Fitting a minibinder to a charged and greasy nuclease surface

How does a small protein cover a site that is both greasy and charged? The target, a bacterial Phage-Barnase-EndoU-ColicinE5/D-RelE like nuclease 2 domain-containing protein, displays aromatic and aliphatic side chains on its strands, among arginines, lysines, histidines and glutamates. A binder must shield the nonpolar surface from water while leaving the polar groups either solvated or paired.

The target sequence, possibly one domain of the protein: MILGIAHSINAVPIRLTDERWEHILDSHPELASYRETILDAIENPDYILASRRGALSAVVVLGRKAFLHVFYVEKSPRDGFILSAYLEEKMDKTKIVWRKENQEE

The starting design, a helical minibinder of 83 residues: QPFASMSGEEAVRAILAEKYGDAEAALAELARKDDEELDRNALRVVADALGIPLPEEATEEQKSSPAFENYYMILFLVDRFEQ

Predicted starting complex, target first:
């Protein structure tokens, strides 16, 4: 069952399924209240990091040492899905391939 | 049955353990490889065990299968292993 769809910065629909959400919670029960935040991270990331074979992580800065990482795949221009999500105290800045324009306002 | 409640991560770890004897050791070795060598070693092993083609050979119908999405879990596991 599809719990939500977020559109990536490339306008690719990225599915969050109940199977993926259940596995995220099994691994990271502290994310139980973050389902919408995870979907929003796909649409409004602060950074996108590259991984192998074109896999991507959308990163949102939640605090000084609180970075939400959402790992996802764009299988085609019309389909993608969220693989996992987790909180980290850092991100690997050498992997950044996109960043939100600085707020001037 | 064994894979009915298994996550994609658990399925990939089980495949690596069966083929290499130790899933964590296999991930550590794969994390040291470049993308081309990863393709020849890890991606082929996972695709073969799942009975699916590689993405560049797959039809759109094949790409829709749950087994095919488990193929991508190897990328996540290697990424997390590299830290």
């Amino acid at each position: 069952m599809i719990l939500g769809i977020a559109h990536s910065i490339n306008a690719v629909p990225i599915r969050l399924t109940d199977e993926r959400w259940e596995h995220i919670l099994d691994s990271h029960p502290e994310l139980a209240s973050y389902r919408e935040t995870i979907l929003d991270a796909i649409e409004n990331p602060d950074y996108i990091l590259a991984s192998r074979r074109g896999a991507l992580s959308a990163v949102v800065v939640l605090g000084r040492k609180a970075f939400l990482h959402v790992f996802y795949v764009e299988k085609s221009p019309r389909d993608g899905f969220i693989l996992s999500a987790y909180l980290e105290e850092k991100m690997d800045k050498t992997k950044i391939v996109w960043r939100k324009e600085n707020q001037e306002e | 049955q064994p894979f009915a409640s298994m996550s994609g991560e658990e399925a990939v770890r089980a495949i690596l353990a069966e083929k290499y004897g130790d899933a964590e050791a296999a991930l550590a070795e794969l994390a040291r490889k470049d993308d081309e060598e990863l393709d020849r070693n890890a991606l082929r092993v996972v695709a073969d065990a799942l009975g699916i083609p590689l993405p560049e050979e797959a039809t759109e119908e094949q790409k829709s299968s749950p087994a095919f999405e488990n193929y991508y879990m190897i990328l996540f596991l290697v990424d997390r292993f590299e830290q």

All structures and binding changes here are computed predictions, not experimental observations. Each variant is made from, and compared with, the working design, meaning the best one so far.

Is the L54D/F68W variant worth pursuing for binding?

Result: Yes, it is predicted to bind better, and it becomes the working design. Neither binder position, 54 in a loop or 68 in helix 5, holds a steady contact with the target before or after. The contacts do not explain the gain, and neither mutation can take sole credit.

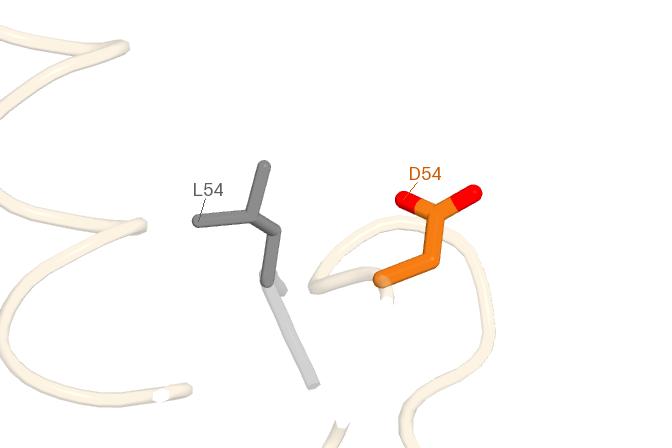
L54D, with the old binder laid onto the new pose, the old side chain gray and the new orange; target residues, blue in close-ups, are too distant to appear. These views use one predicted model apiece and draw its polar contacts as dashes; the text follows the consensus of the predictions, so the two can differ.

Does D35P/Y72E make a better binder than the working design?

Result: No, it is predicted to be far poorer, with no reliable bound arrangement. Binder Asp35, in helix 3, had formed a salt bridge with target Arg52 and rested against Arg53. Binder Tyr72, in helix 5, had covered target Val73, Phe81 and Leu83. A carboxylate probably suits that greasy patch badly, and proline removes a charge partner, but the effects cannot be separated.

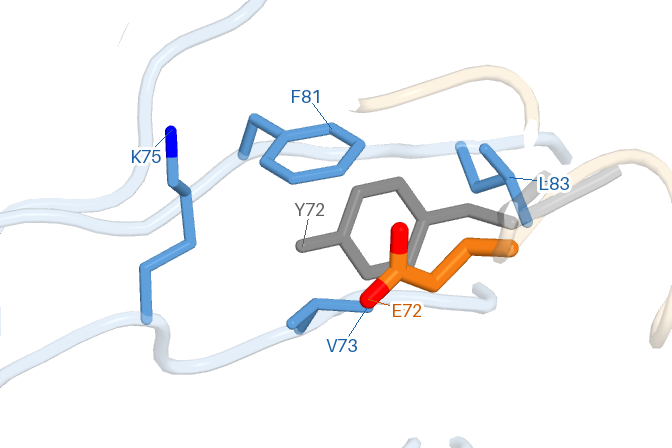
Y72E beside target Val73, Lys75, Phe81 and Leu83.

Does R80W leave the binder's affinity intact?

Result: No, predicted affinity drops sharply. Binder Arg80, in helix 5, had lain against target Tyr86, whereas the variant cannot be placed with confidence. Tryptophan can stack with tyrosine in principle, but its rigid ring may be a poor substitute here for a flexible, positively charged chain.

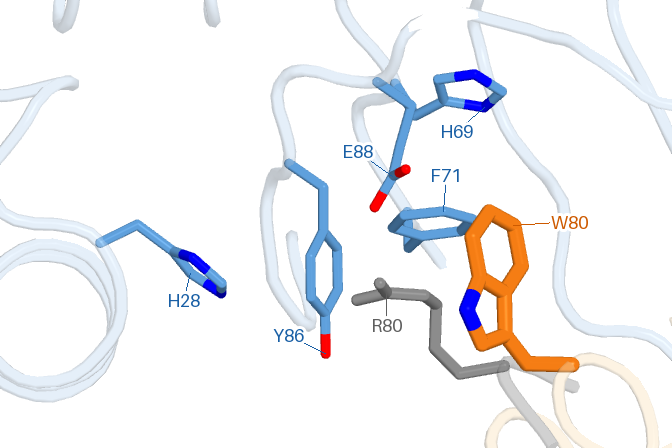
R80W with target His28, Phe71, Tyr86 and Glu88.

True or false: relative to the working design, E36D would favor binding.

Result: False; it is expected to disfavor binding. Binder Glu36, in helix 3, only grazes target Arg53, and the shorter aspartate makes no lasting contact. Elsewhere, binder Glu9 loses its packing against target Ser27 and its hydrogen bond to His28, suggesting that this small mutation shifts how the binder sits.

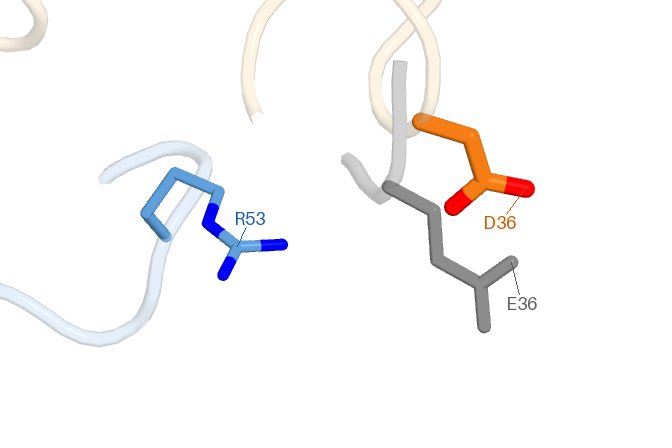
E36D near target Arg53.

Is D39A worth pursuing?

Result: Yes, modelled binding improves, and the mutation is kept. Binder Asp39, in helix 3, had both touched target Arg53 and formed a salt bridge with it. Alanine keeps the packing without the charge. An ion pair must repay the cost of stripping water from its partners, and this one may not have done so.

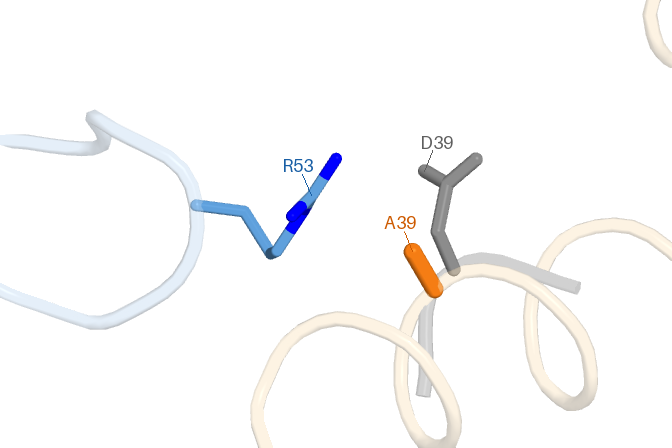
D39A beside target Arg53.

Is the E29A/K33L version the better binder?

Result: No, it is computed to be much poorer. Binder position 29, in helix 2, has no steady target contact either way. In the following loop, Lys33 had made a backbone hydrogen bond to target Arg52, while Leu33 merely brushes Arg53. Binder Asp35 switches its salt bridge from target Arg52 to Arg53, and binder Glu9 loses target His28. New contacts elsewhere apparently fail to compensate.

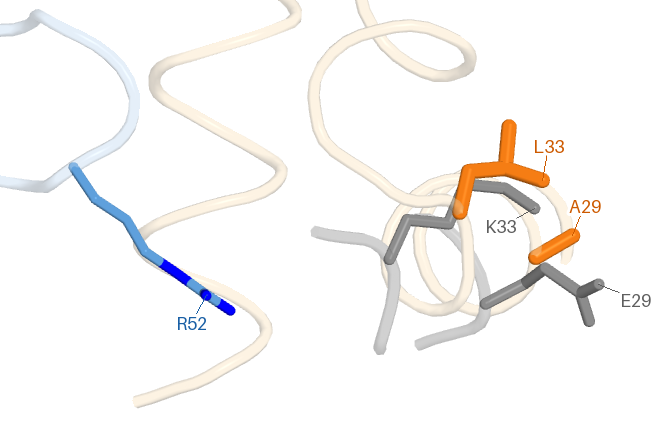
K33L and E29A, with target Arg52.

Does affinity survive the conservative mutation K33R?

Result: No, predicted affinity falls steeply, and no dependable complex emerges. Binder Lys33 had made a backbone hydrogen bond to target Arg52. A bulkier cation may sit badly beside that arginine, although the charge is unchanged and the contacts do not establish a cause.

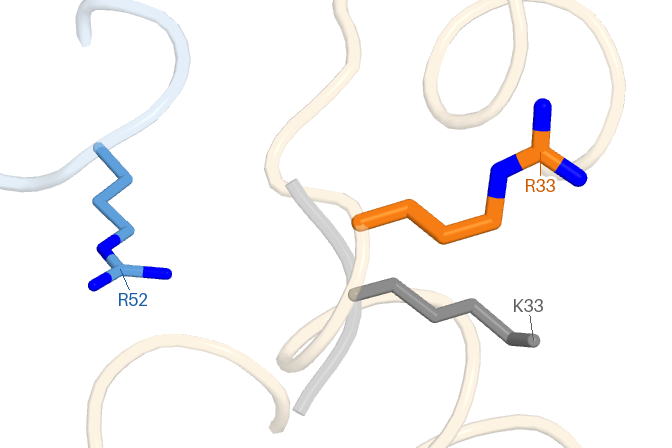
K33R next to target Arg52.

True or false: A14E/E29A would favor binding.

Result: False; the prediction strongly disfavors it and leaves the binder's placement uncertain. Neither binder Ala14, in helix 1, nor Glu29, in helix 2, had steadily touched the target. The interface offers no explanation, though a disturbance of the binder's own fold is possible.

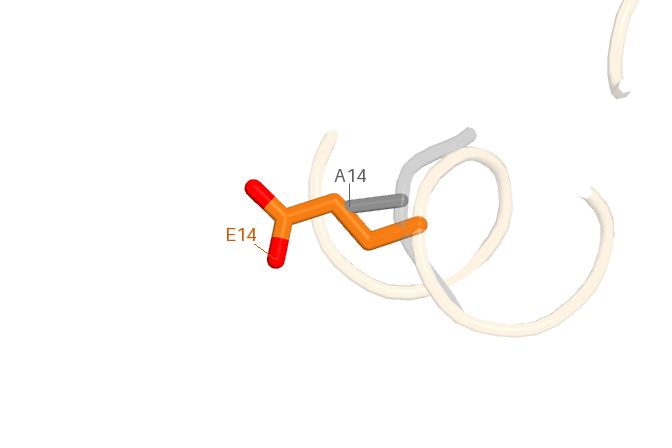
A14E, with the variant laid onto the earlier pose and no target residue near enough to draw.

Is the A39E variant one to pursue?

Result: No, it is predicted to bind far worse, without a convincing docked position. Binder Ala39 had nestled against target Arg53. Glutamate looks like a natural partner for arginine, yet alanine has now outperformed both acids, which suggests that a close fit matters more here than complementary charge.

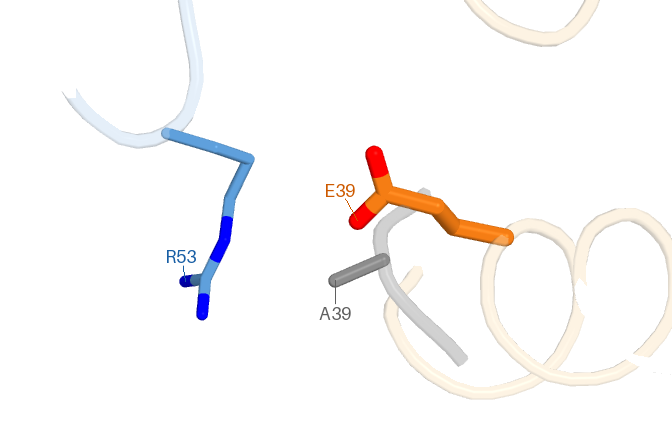
A39E near target Arg53, with the variant laid onto the earlier pose.

Does R80V give a better binder than the working design?

Result: No, it gives a far poorer one in the prediction, with no trustworthy complex. In the working design, binder Arg80 lies along target Tyr86 and forms a salt bridge with Glu88. Valine lacks both the reach and the charge. Together with the tryptophan variant, this points to a need for a long, cationic side chain.

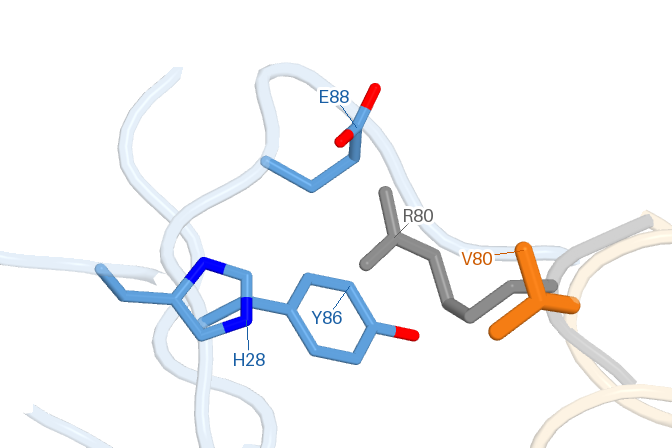
R80V laid onto the earlier pose, with target His28, Tyr86 and Glu88.

Does K33L/W68F leave affinity intact?

Result: No, computed affinity drops a long way. Binder Leu33 keeps the backbone hydrogen bond to target Arg52, and position 68 still has no steady contact. However, binder Glu9 loses its bond to target His28, and binder Asp79 trades packing against target Phe71 for Ser51. Reverting Trp68 may matter indirectly, but this pair cannot isolate it.

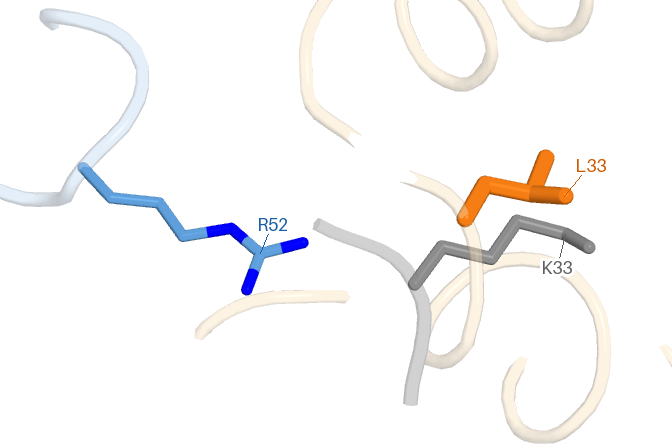
K33L beside target Arg52.

True or false: M6T/F76Q would strengthen binding.

Result: False; predicted binding is much weaker, and the binder finds no well-defined seat. Binder Met6, in the opening loop, had no steady contact, but Phe76, in helix 5, had pressed against target Phe71, Leu83, Ser84 and Tyr86. Replacing that ring with a polar amide is the likelier cause, although both mutations arrive together.

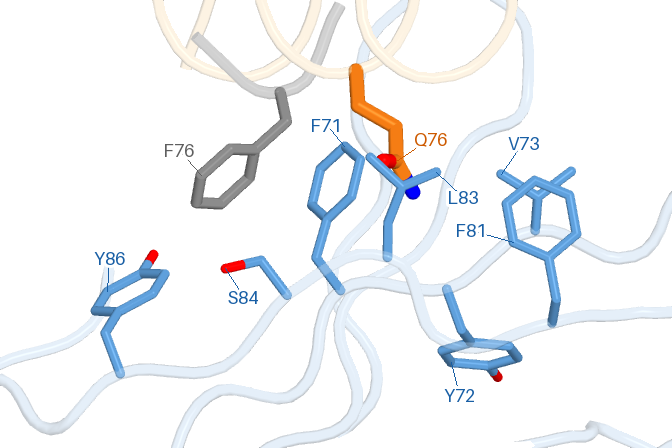
F76Q laid onto the earlier pose, among target residues including Phe71, Leu83, Ser84 and Tyr86.

Is K33L/A67G worth pursuing?

Result: Not for binding, which is predicted to be about the same, so the working design stands. Binder Leu33 retains the backbone bond to target Arg52, and position 67, in helix 5, makes no lasting contact as either residue. Binder Glu69 slips off target Phe81. Leucine at 33 can evidently be tolerated, so its effect seems to depend on the accompanying mutation.

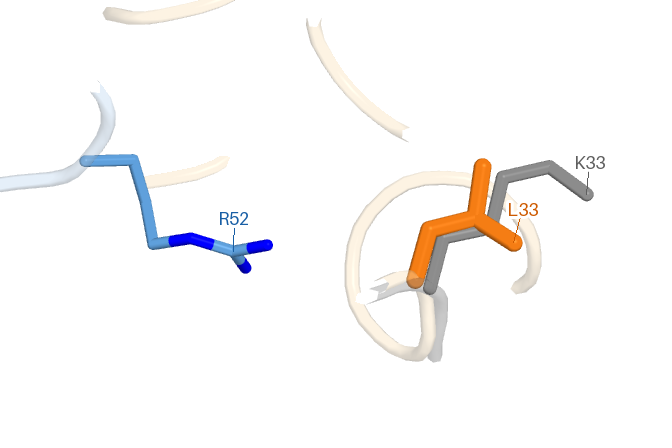
K33L with target Arg52.

Is the E69W version a better binder?

Result: No, it is expected to be far poorer, and its bound position is unresolved. Binder Glu69, in helix 5, had formed a salt bridge with target Arg20 while touching Phe81. Tryptophan might suit the phenylalanine, but it probably costs too much by removing the ion pair and adding bulk.

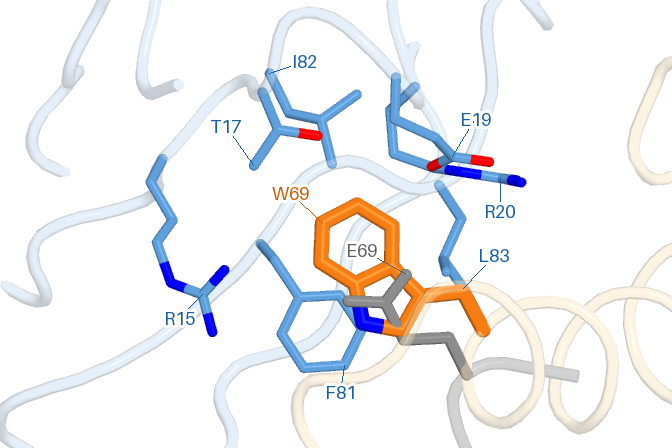
E69W among target residues including Arg15, Arg20 and Phe81.

Does A39L preserve affinity?

Result: No, modelled affinity drops. Binder Leu39 reaches target Arg52 as well as Arg53, but its surroundings rearrange. Binder Lys33 loses its backbone bond to target Arg52, binder Glu9 loses target His28, and binder Arg40 approaches the like-charged target Arg53. A new salt bridge from binder Asp34 to target Arg52 does not rescue the variant. Position 39 again appears to prefer something small.

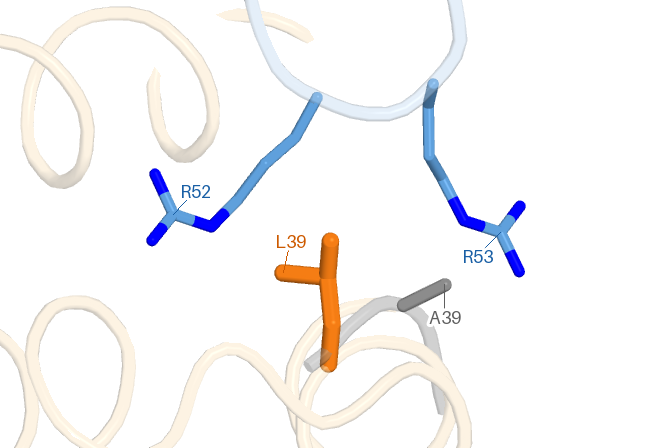
A39L beside target Arg52 and Arg53.

True or false: S7N/K33Q would favor binding.

Result: True, according to the prediction, and both mutations are carried forward. In the binder's opening loop, Ser7 had only skimmed target His23; Asn7 hydrogen bonds to it and makes a backbone hydrogen bond with target Arg20. Binder Gln33 preserves the backbone bond to target Arg52 while removing a nearby positive charge. Either change could contribute.

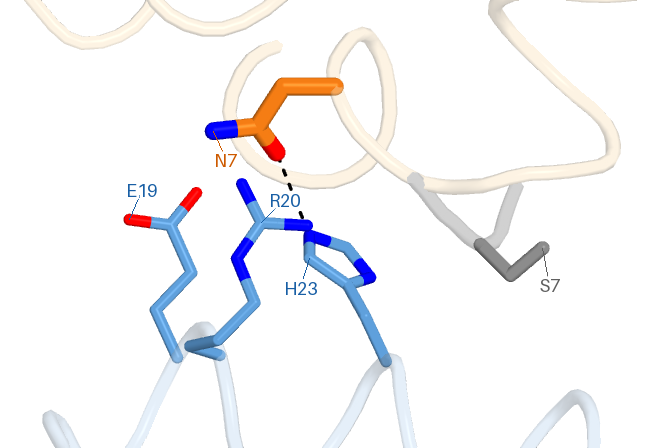
S7N with target Glu19, Arg20 and His23, the old binder laid onto the new pose.

Is Q33L/N41Q worth taking further?

Result: No, it is computed to bind far worse. Binder Leu33 loses the backbone bond to target Arg52, while position 41, in helix 3, has no steady contact before or after. Binder Asn7 also lets go of target Arg20 and His23. Binder Asp35 and Leu38 gain contacts with target Arg53, as they did with E29A/K33L, hinting at a similar unfavorable shift.

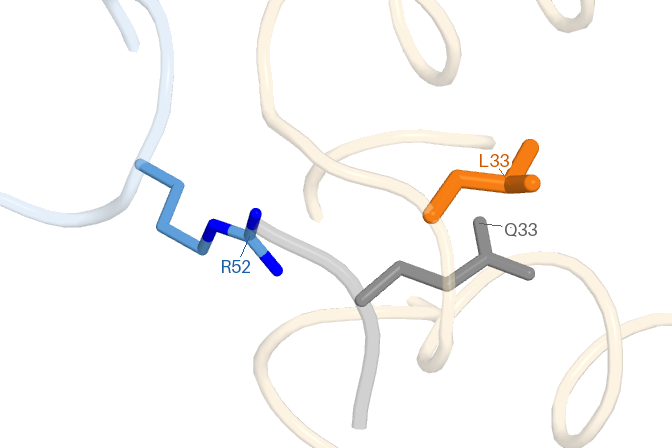
Q33L near target Arg52.

Does N70D make a better binder than the working design?

Result: Yes, it is predicted to bind better, and it is kept. Binder position 70, in helix 5, has no steady target contact as either residue. Elsewhere, binder Met6 now settles against target Glu19 and Arg20 and makes a backbone hydrogen bond with His23, which loses its bond to binder Asn7. The benefit seems indirect, perhaps helped by extra negative charge near a cationic site.

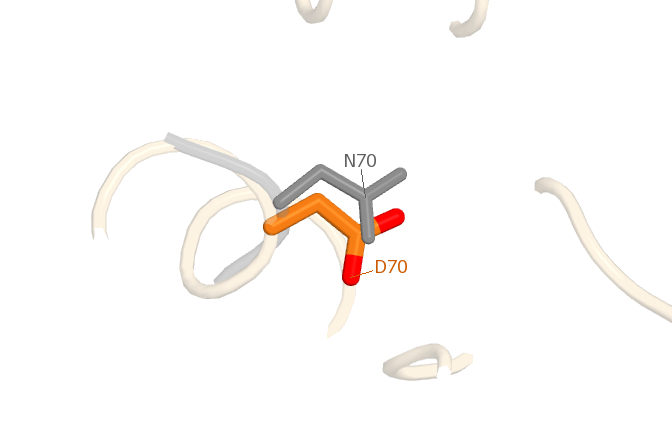
N70D, with no target residue close enough to be drawn.

The best design overall carries S7N/K33Q/D39A/L54D/F68W/N70D. It is predicted to bind far better than the start, with a confidently modelled interface.

Its sequence: QPFASMNGEEAVRAILAEKYGDAEAALAELARQDDEELARNALRVVADALGIPDPEEATEEQKSSPAWEDYYMILFLVDRFEQ

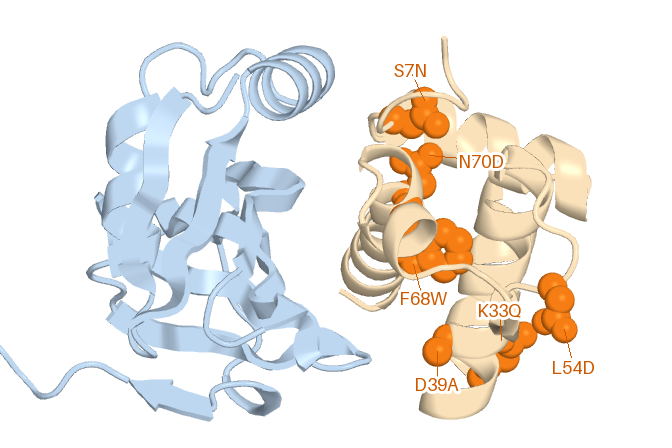
The whole final complex, with the target pale blue, the binder pale orange and side chains that differ from the start as orange spheres.

So what does this target want? The predictions favor a hydrophobic center on binder helix 5, where aromatic Tyr72 and Phe76, assisted by Met73, cover target Phe71, Val73, Phe81, Leu83 and Tyr86. Around it they favor matched charges: binder Glu69 with target Arg15 and Arg20, binder Asp79 and Glu82 with target Lys95, and the long binder Arg80 across target Tyr86 to Glu88.

At the target's Arg52 and Arg53, the favored binder supplies acidic Asp35 and Glu82, backbone hydrogen bonds from Ala31, Gln33 and Asp34, and nonpolar packing from Leu38, Leu75 and a small Ala39. Binder Met6, Asn7 and Glu9 extend the interface along the target stretch from Glu19 to His28.

The predictions argue against acids or bulk at binder position 39, arginine at 33, shortening Glu36, and hydrophobic replacements for Glu69 or Arg80. Polar replacements for Tyr72 or Phe76 and leucine at 33 also look risky, though that evidence comes only from paired mutations. They also reward attention to positions without a steady target contact, as binder Asp70 shows.